The target is the bacterial glycine cleavage system H protein: MSNPSNLRYAPTHEWAKQDGDVVTIGVTAFAIEQLTEPTYLELPTVGAELKAGDKFGIIESYKSTSDLYSPVAGTVIERNEPLVDDGPTKRKGDPKPVNDDAFGAGWMVKIKLAPGATLEHLLTAAQYDQQLASEGH

Our starting nanobody, numbered sequentially along its chain, is: QVQLVESGGGLVQAGGTLKLSCAASGSDSRVIEAAWYRQAPGKQRELVASITDSGSTNYADSVKGRFTISKDNAENTLYLRMNSLKPEDTAVYYCKAIYVKDGGWYEYWGQGTQVTVSS

Predicted structure:
């Protein structure tokens, strides 16, 4: 599975796609391969303010549970609502797109970057691939 | 800059127990994810166990039920308690940690500690 070159990556396996001052965030296909098919996803409310490295959610499978960390500082302006439970309507979330299309339909949140925030602290695809190789992959 | 130092390795008979420690020095940074890896001669490094900032743990199938990862945030120390050791567990064990400092993410590895399990 190749990691798209137009994204930036956190060492904890989140990807970030920048479009101006808006950054879309999800997890890599590698992360899902390790976790196995997700069964539950918890995401922050729209309006939540995050620093780089803040836990913003939880992803679970039958095998394991993992924390999600924000690659960037900013404010959550959008969530991929079908992925998560909706308490008011009691609809169960369906995280299947995270499994099936991690870099596309599996996106999780959109962050409006804090003033002065950049993605320069994040890994390029080549650097992320190098990290995975050092871990035996 | 952070240095990770493993200790607690050694020679043990099959069925025995060891407790590995990984002490962090040189940083007041928050560890957000930590793990133990191992590498046997002629094999690739493999994940043994990991622990997240919230305390969620994951284990390789080969060690599940026998090994326990834990951390002591006050002492900046990661542990791996290994019970019911088998010759197949013989390897150099490495700790890894991901730290967040000043908006940056940093990955550090220890130099490793040898674990040898005799039959």
């Amino acid at each position: 599975m190749s990691n798209p070159s137009n994204l930036r990556y956190a060492p904890t396996h989140e990807w970030a796609k920048q479009d101006g001052d808006v950054v879309t965030i999800g997890v890599t296909a590698f992360a899902i391969e390790q976790l196995t098919e997700p069964t539950y996803l918890e995401l922050p409310t729209v309006g939540a303010e995050l620093k780089a490295g803040d836990k913003f959610g939880i992803i679970e499978s039958y095998k394991s549970t993992s924390d999600l960390y924000s690659p960037v500082a900013g404010t959550v302006i959008e969530r991929n609502e079908p992925l998560v439970d909706d308490g008011p309507t009691k609809r169960k979330g369906d995280p299947k797109p995270v499994n099936d299309d991690a870099f596309g339909a599996g996106w999780m949140v959109k962050i409006k970057l804090a003033p002065g925030a950049t993605l320069e602290h994040l890994l390029t695809a080549a650097q992320y691939d190098q990290q995975l190789a050092s871990e035996g992959h | 800059q952070v240095q990770l130092v493993e200790s607690g390795g050694g020679l043990v008979q099959a069925g025995g127990t060891l407790k590995l420690s990984c002490a962090a020095s040189g940083s007041d940074s928050r560890v957000i994810e930590a793990a133990w890896y191992r590498q046997a001669p002629g094999k690739q490094r493999e994940l043994v166990a990991s622990i997240t900032d919230s305390g969620s743990t994951n284990y390789a199938d080969s060690v599940k039920g026998r090994f326990t990862i834990s951390k002591d945030n006050a002492e900046n120390t990661l542990y791996l308690r290994m019970n019911s050791l088998k010759p197949e567990d013989t390897a150099v064990y490495y700790c890894k940690a991901i730290y967040v400092k000043d908006g940056g993410w940093y990955e550090y590895w220890g130099q490793g500690t040898q674990v040898t399990v005799s039959s």

Every structure and binding effect here is computed rather than measured.

## Variant 1

Binding with R30D, T52D and W105Y is predicted to worsen. The model cannot place this variant reliably, so we reason from the old contacts. Our R30 hydrogen-bonds to the backbone of target G53, our T52 hydrogen-bonds to target D67, and our W105 lies against target P11, Y69 and P71. An aspartate facing D67 could well be repelled.

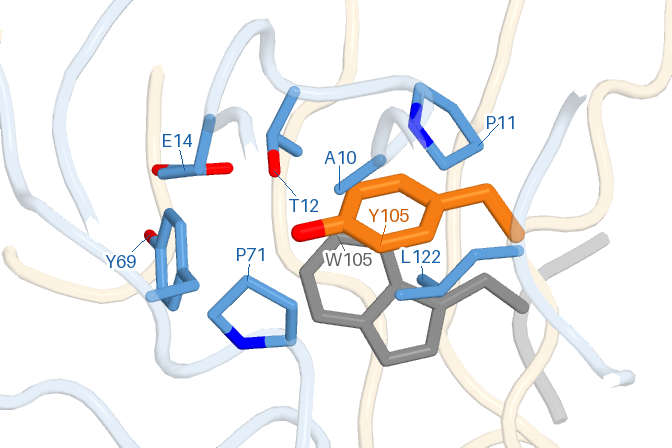
W105Y overlaid on the earlier pose near target P11, Y69 and P71, with the old side chain gray, the new one orange and target residues blue. Here and below, any dashes link polar atoms that lie close in one sampled model; the text counts only contacts that most of the models share.

## Variant 2

R30K with K96R is a predicted loss for binding, and no dependable pose emerges. Both mutations keep a positive charge. Our K96, in CDR3, forms a salt bridge with target E135, so geometry may matter as well as charge, there or at position 30.

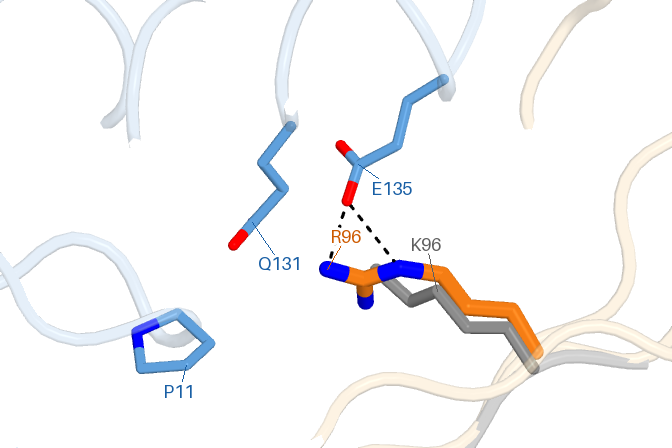
K96R beside target P11, Q131 and E135.

## Variant 3

R30Y and E107D probably impair binding, the model says. Our E107 rests against target Q131, close to the like-charged E135, and aspartate shortens the side chain without removing its charge. Tyrosine, meanwhile, replaces our arginine at target G53. The pose is too uncertain to say more.

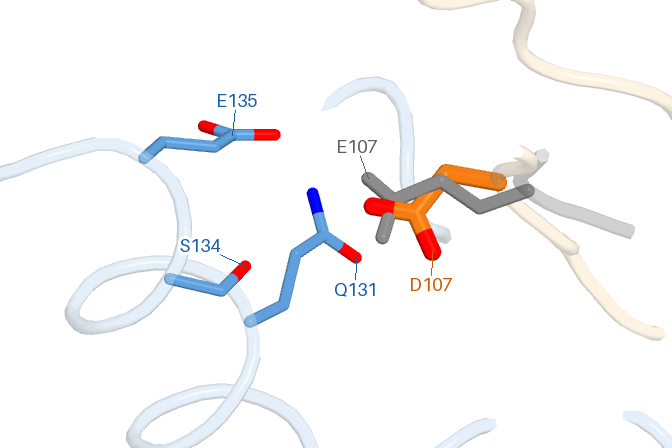
E107D overlaid on the earlier pose near target Q131, S134 and E135.

## Variant 4

The W105F variant is expected to bind far more strongly than the starting design. In CDR3, phenylalanine keeps the tryptophan's contacts with target A10, P11, G53, S70 and P71, gives up Y69, and adds T12, A52 and H121. Elsewhere, our E107 gains a hydrogen bond to target Q131, and our D53 backbone gains one to target D67. The smaller, nonpolar ring seems to fit this proline-lined patch better. This becomes the working design.

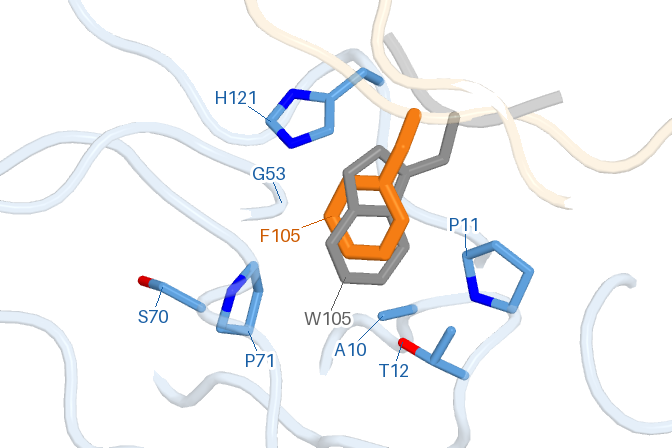
W105F among target P11, T12, P71 and H121.

## Variant 5

Binding with S54N and K96T worsens sharply in the prediction, with no trustworthy pose. Our S54, in CDR2, hydrogen-bonds to target K55 and D67, and asparagine may be too long for that arrangement. Threonine at 96 cannot form the salt bridge to target E135.

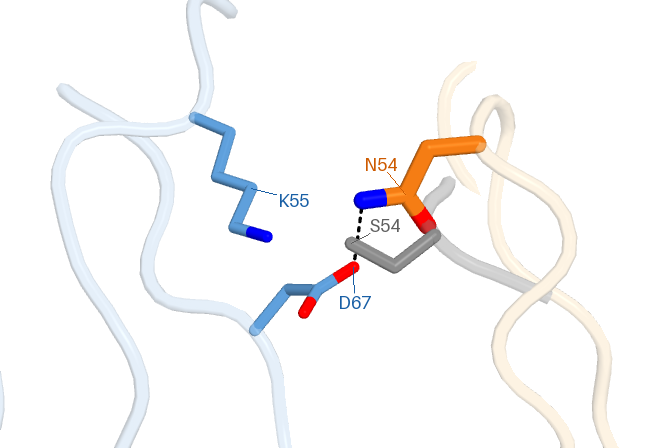
S54N beside target K55 and D67.

## Variant 6

S54T, V100A and G104A are a large computed loss for binding, and the complex is left unresolved. Our V100 and G104 only graze the target around A52. Threonine keeps the hydroxyl at 54 but adds a branch, while alanine at 104 may restrict CDR3. The old contacts don't settle the cause.

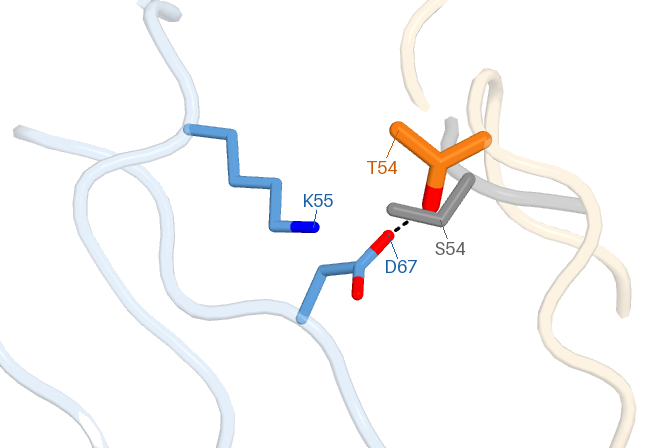
S54T beside target K55 and D67.

## Variant 7

R30G, G103P and F105L probably impair binding severely, by the model's estimate. There is no reliable pose. Glycine removes our arginine, which by now also forms a salt bridge with target D54. Proline stiffens CDR3, and leucine lacks the flat ring that covered the target's prolines.

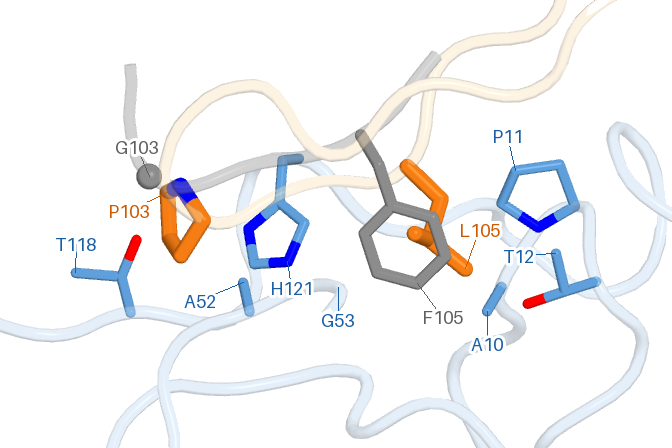
F105L and G103P overlaid on the earlier pose near target P11, A52 and H121.

## Variant 8

The variant with T52N and E107R is expected to bind more weakly than the working design. Arginine removes the like charge near target E135 and trades a hydrogen bond to Q131 for one to S134. Asparagine still hydrogen-bonds to target D67 but no longer nestles against it, and our D53 backbone loses its bonds to target D67 and Y69. A loosened CDR2 may outweigh any relief from repulsion.

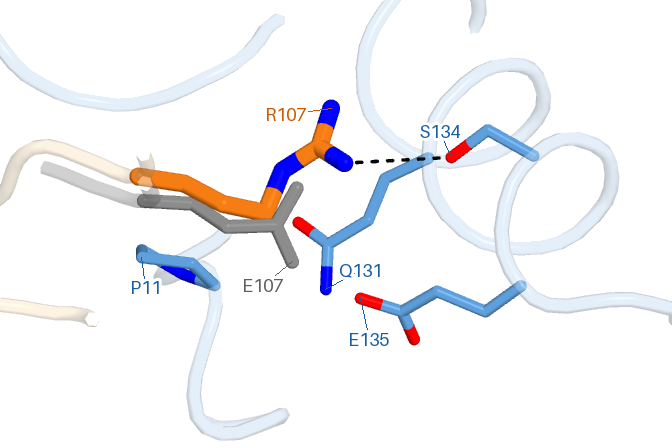
E107R near target Q131, S134 and E135.

## Variant 9

Predicted binding with S54D, G104N and F105N worsens greatly, and the nanobody finds no settled position. Aspartate would bring negative charge beside target D67, while asparagine at 105 offers a small polar group to a largely nonpolar patch. Either could be costly.

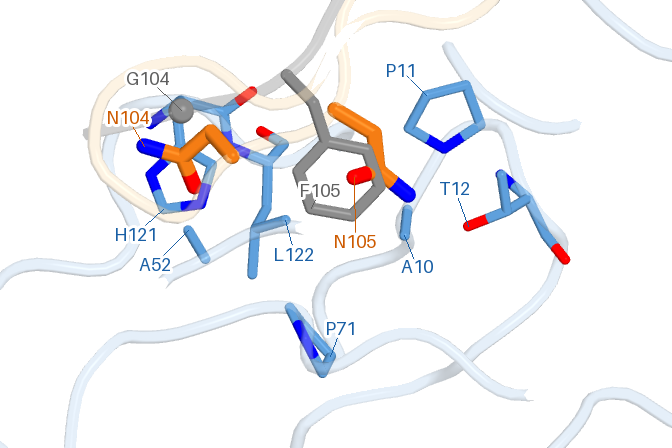
F105N and G104N overlaid on the earlier pose near target P11, P71 and H121.

## Variant 10

S29G with I32L, both in CDR1, is a predicted gain for binding. Position 29 makes no lasting contact before or after. Leucine keeps isoleucine's side-chain contact and backbone hydrogen bond with target Y69, and also reaches T12 and G53. Our F105 leaves target T12 and S70 and meets L122. Leucine's shape plausibly fills the space better, though glycine could help through the loop. We carry both forward.

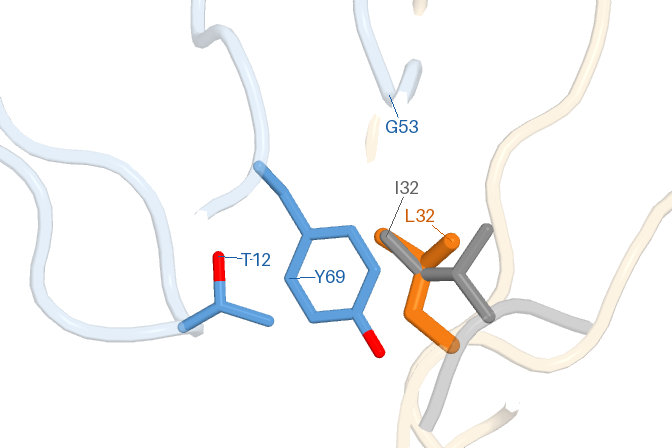
I32L among target T12, G53 and Y69.

## Variant 11

L32V, V100Y and F105Y probably impair binding badly, according to the model, which offers no firm pose. Valine shortens our reach toward target T12 and G53. Tyrosine adds bulk at 100, beside target G53, and at 105 it brings a hydroxyl that may be hard to bury.

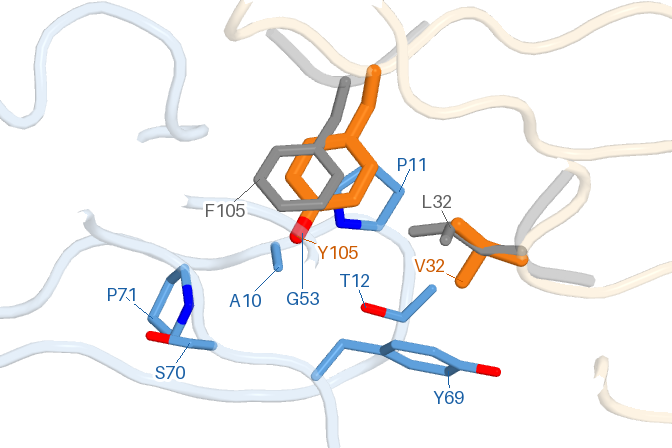
F105Y and L32V near target P11, T12, Y69 and P71.

## Variant 12

The T52S variant is expected to bind on par with the working design. Serine keeps the hydrogen bond to target D67 but loses threonine's snug contact, and the backbone bonds from our D53 to target Y69 and our S54 to target D67 disappear. A small hydroxyl side chain apparently suffices. We keep threonine.

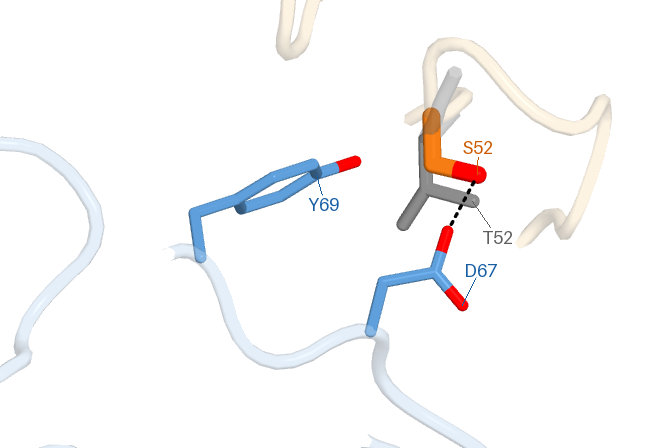
T52S beside target D67 and Y69.

## Variant 13

Binding with F105D is predicted to worsen drastically, and no credible pose remains. This single mutation swaps the ring touching target P11, P71, H121 and L122 for a short, charged group. Losing that nonpolar cover, and having to strip water from a carboxylate, would explain the result.

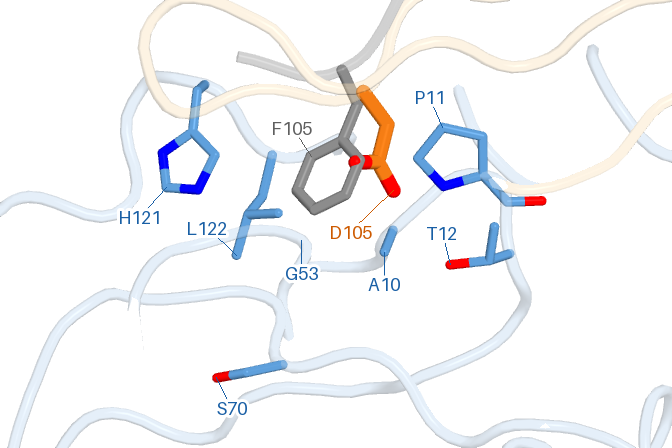
F105D overlaid on the earlier pose near target P11, H121 and L122.

## Variant 14

R30L, V100L and E107Y are a heavy predicted loss for binding. Some contacts grow: leucine at 100 adds target A52, and tyrosine adds target P11 while keeping Q131. But leucine at 30 drops the hydrogen bond to target G53, our E33 leaves target T12 and Y69, and our D53 loses its backbone bond to Y69. Those losses may dominate.

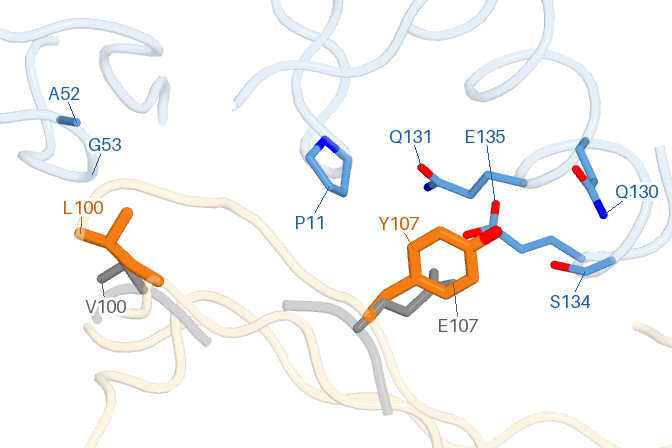
E107Y and V100L near target P11, A52, G53 and Q131.

## Variant 15

S56Q, N58T and E107I probably improve binding, on the model's reading. In CDR2, glutamine rests against target T65, which serine only brushed, and threonine makes a faint new contact with target S64. Isoleucine keeps target Q131, adds P11 and removes the negative charge near E135. Tyrosine reached the same residues in variant 14, so these contacts alone don't guarantee a gain. All three mutations join the working design, with the credit undivided.

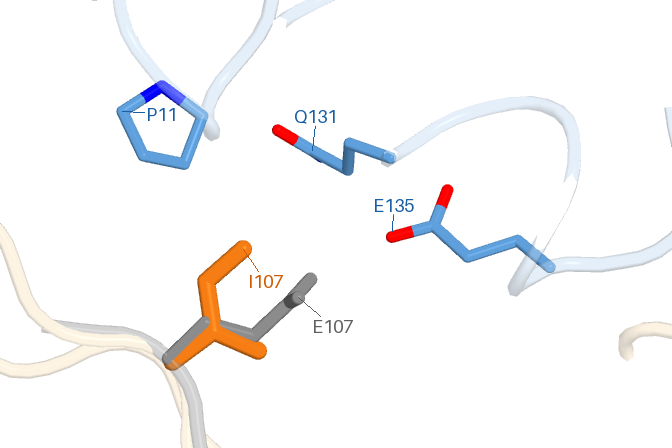
E107I among target P11, Q131 and E135.

## Variant 16

The variant with L32A, Q56I and G103P is expected to bind far more weakly than the working design. Isoleucine adds contact with target S66, and proline gains a backbone hydrogen bond to target H121. Alanine holds on to target Y69 but loses T12 and G53, while our F105 trades target A52 for A10. A gap at 32 or a stiffer CDR3 could be responsible.

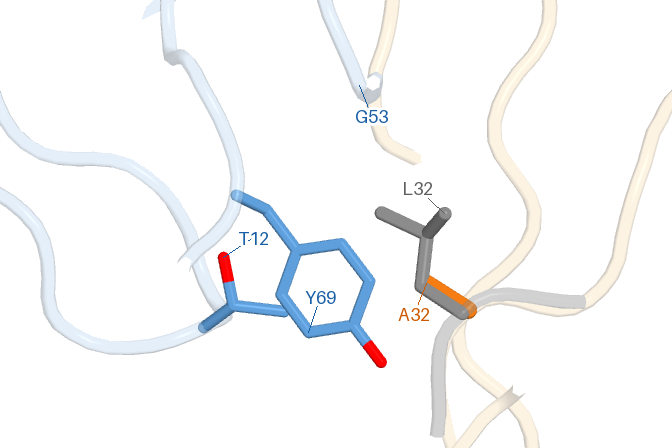
L32A near target T12, G53 and Y69.

## Variant 17

Binding with R30Y, T52L and D53G worsens steeply in the calculation, leaving the pose undetermined. Tyrosine cannot make our arginine's salt bridge to target D54, and leucine has no hydroxyl for target D67. Glycine may loosen the CDR2 backbone that bonds to target Y69.

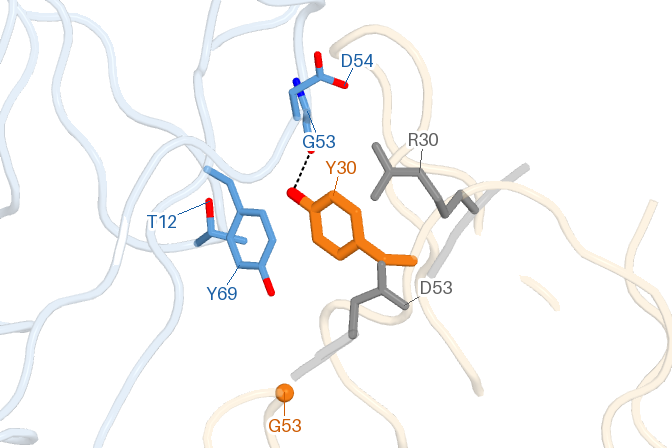
R30Y and D53G near target G53, D54 and Y69.

## Variant 18

T52S with G104V is predicted to be binding-neutral. Serine again keeps the hydrogen bond to target D67, and valine, like glycine, just skims target H121. Position 104 appears to have room for a side chain, but we adopt neither mutation.

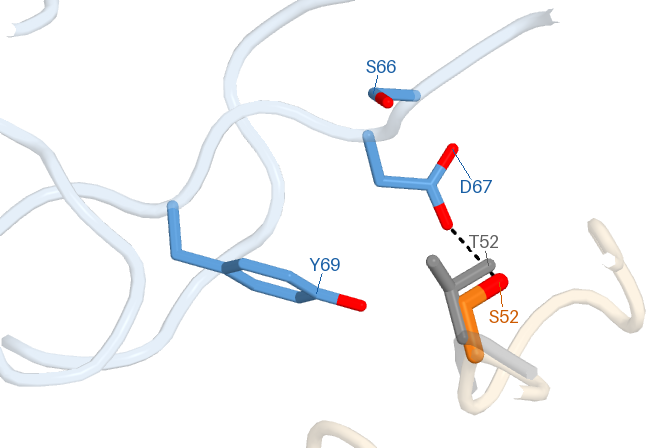
T52S near target S66, D67 and Y69.

## What the predictions favor

The best design is variant 15, carrying S29G, I32L, S56Q, N58T, W105F and E107I. It has a confidently modelled interface and far stronger predicted binding than the start: QVQLVESGGGLVQAGGTLKLSCAASGSDGRVLEAAWYRQAPGKQRELVASITDSGQTTYADSVKGRFTISKDNAENTLYLRMNSLKPEDTAVYYCKAIYVKDGGFYIYWGQGTQVTVSS

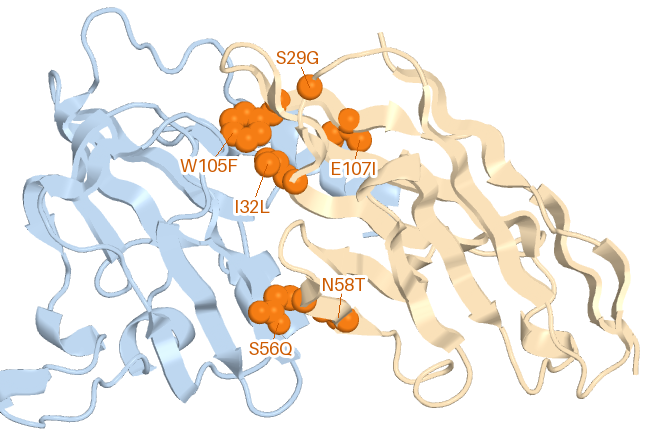
The final complex, with the target pale blue, the binder pale orange and side chains that differ from the start as orange spheres.

The predictions favor a compact, nonpolar aromatic ring at binder position 105, against target P11, P71, H121 and L122. This is the clearest lesson, because single mutations put phenylalanine far above both tryptophan and aspartate. On evidence from combined mutations, they also favor leucine at 32 against target T12 and Y69, isoleucine at 107 against target P11 and Q131, and glutamine at 56 against target T65.

Around those contacts, the model prefers to keep the polar anchors: our R30 for target G53 and D54, our K96 for target E135, and small hydroxyl side chains at 52 and 54 for target D67. Every variant replacing R30, S54 or K96 fares worse, although none changes one of them alone.

The predictions argue against a charge at 105 and, more tentatively, against acids facing target D67 or E135, a smaller side chain at 32, and proline at 103. Added contacts do not appear to help when the existing ones give way.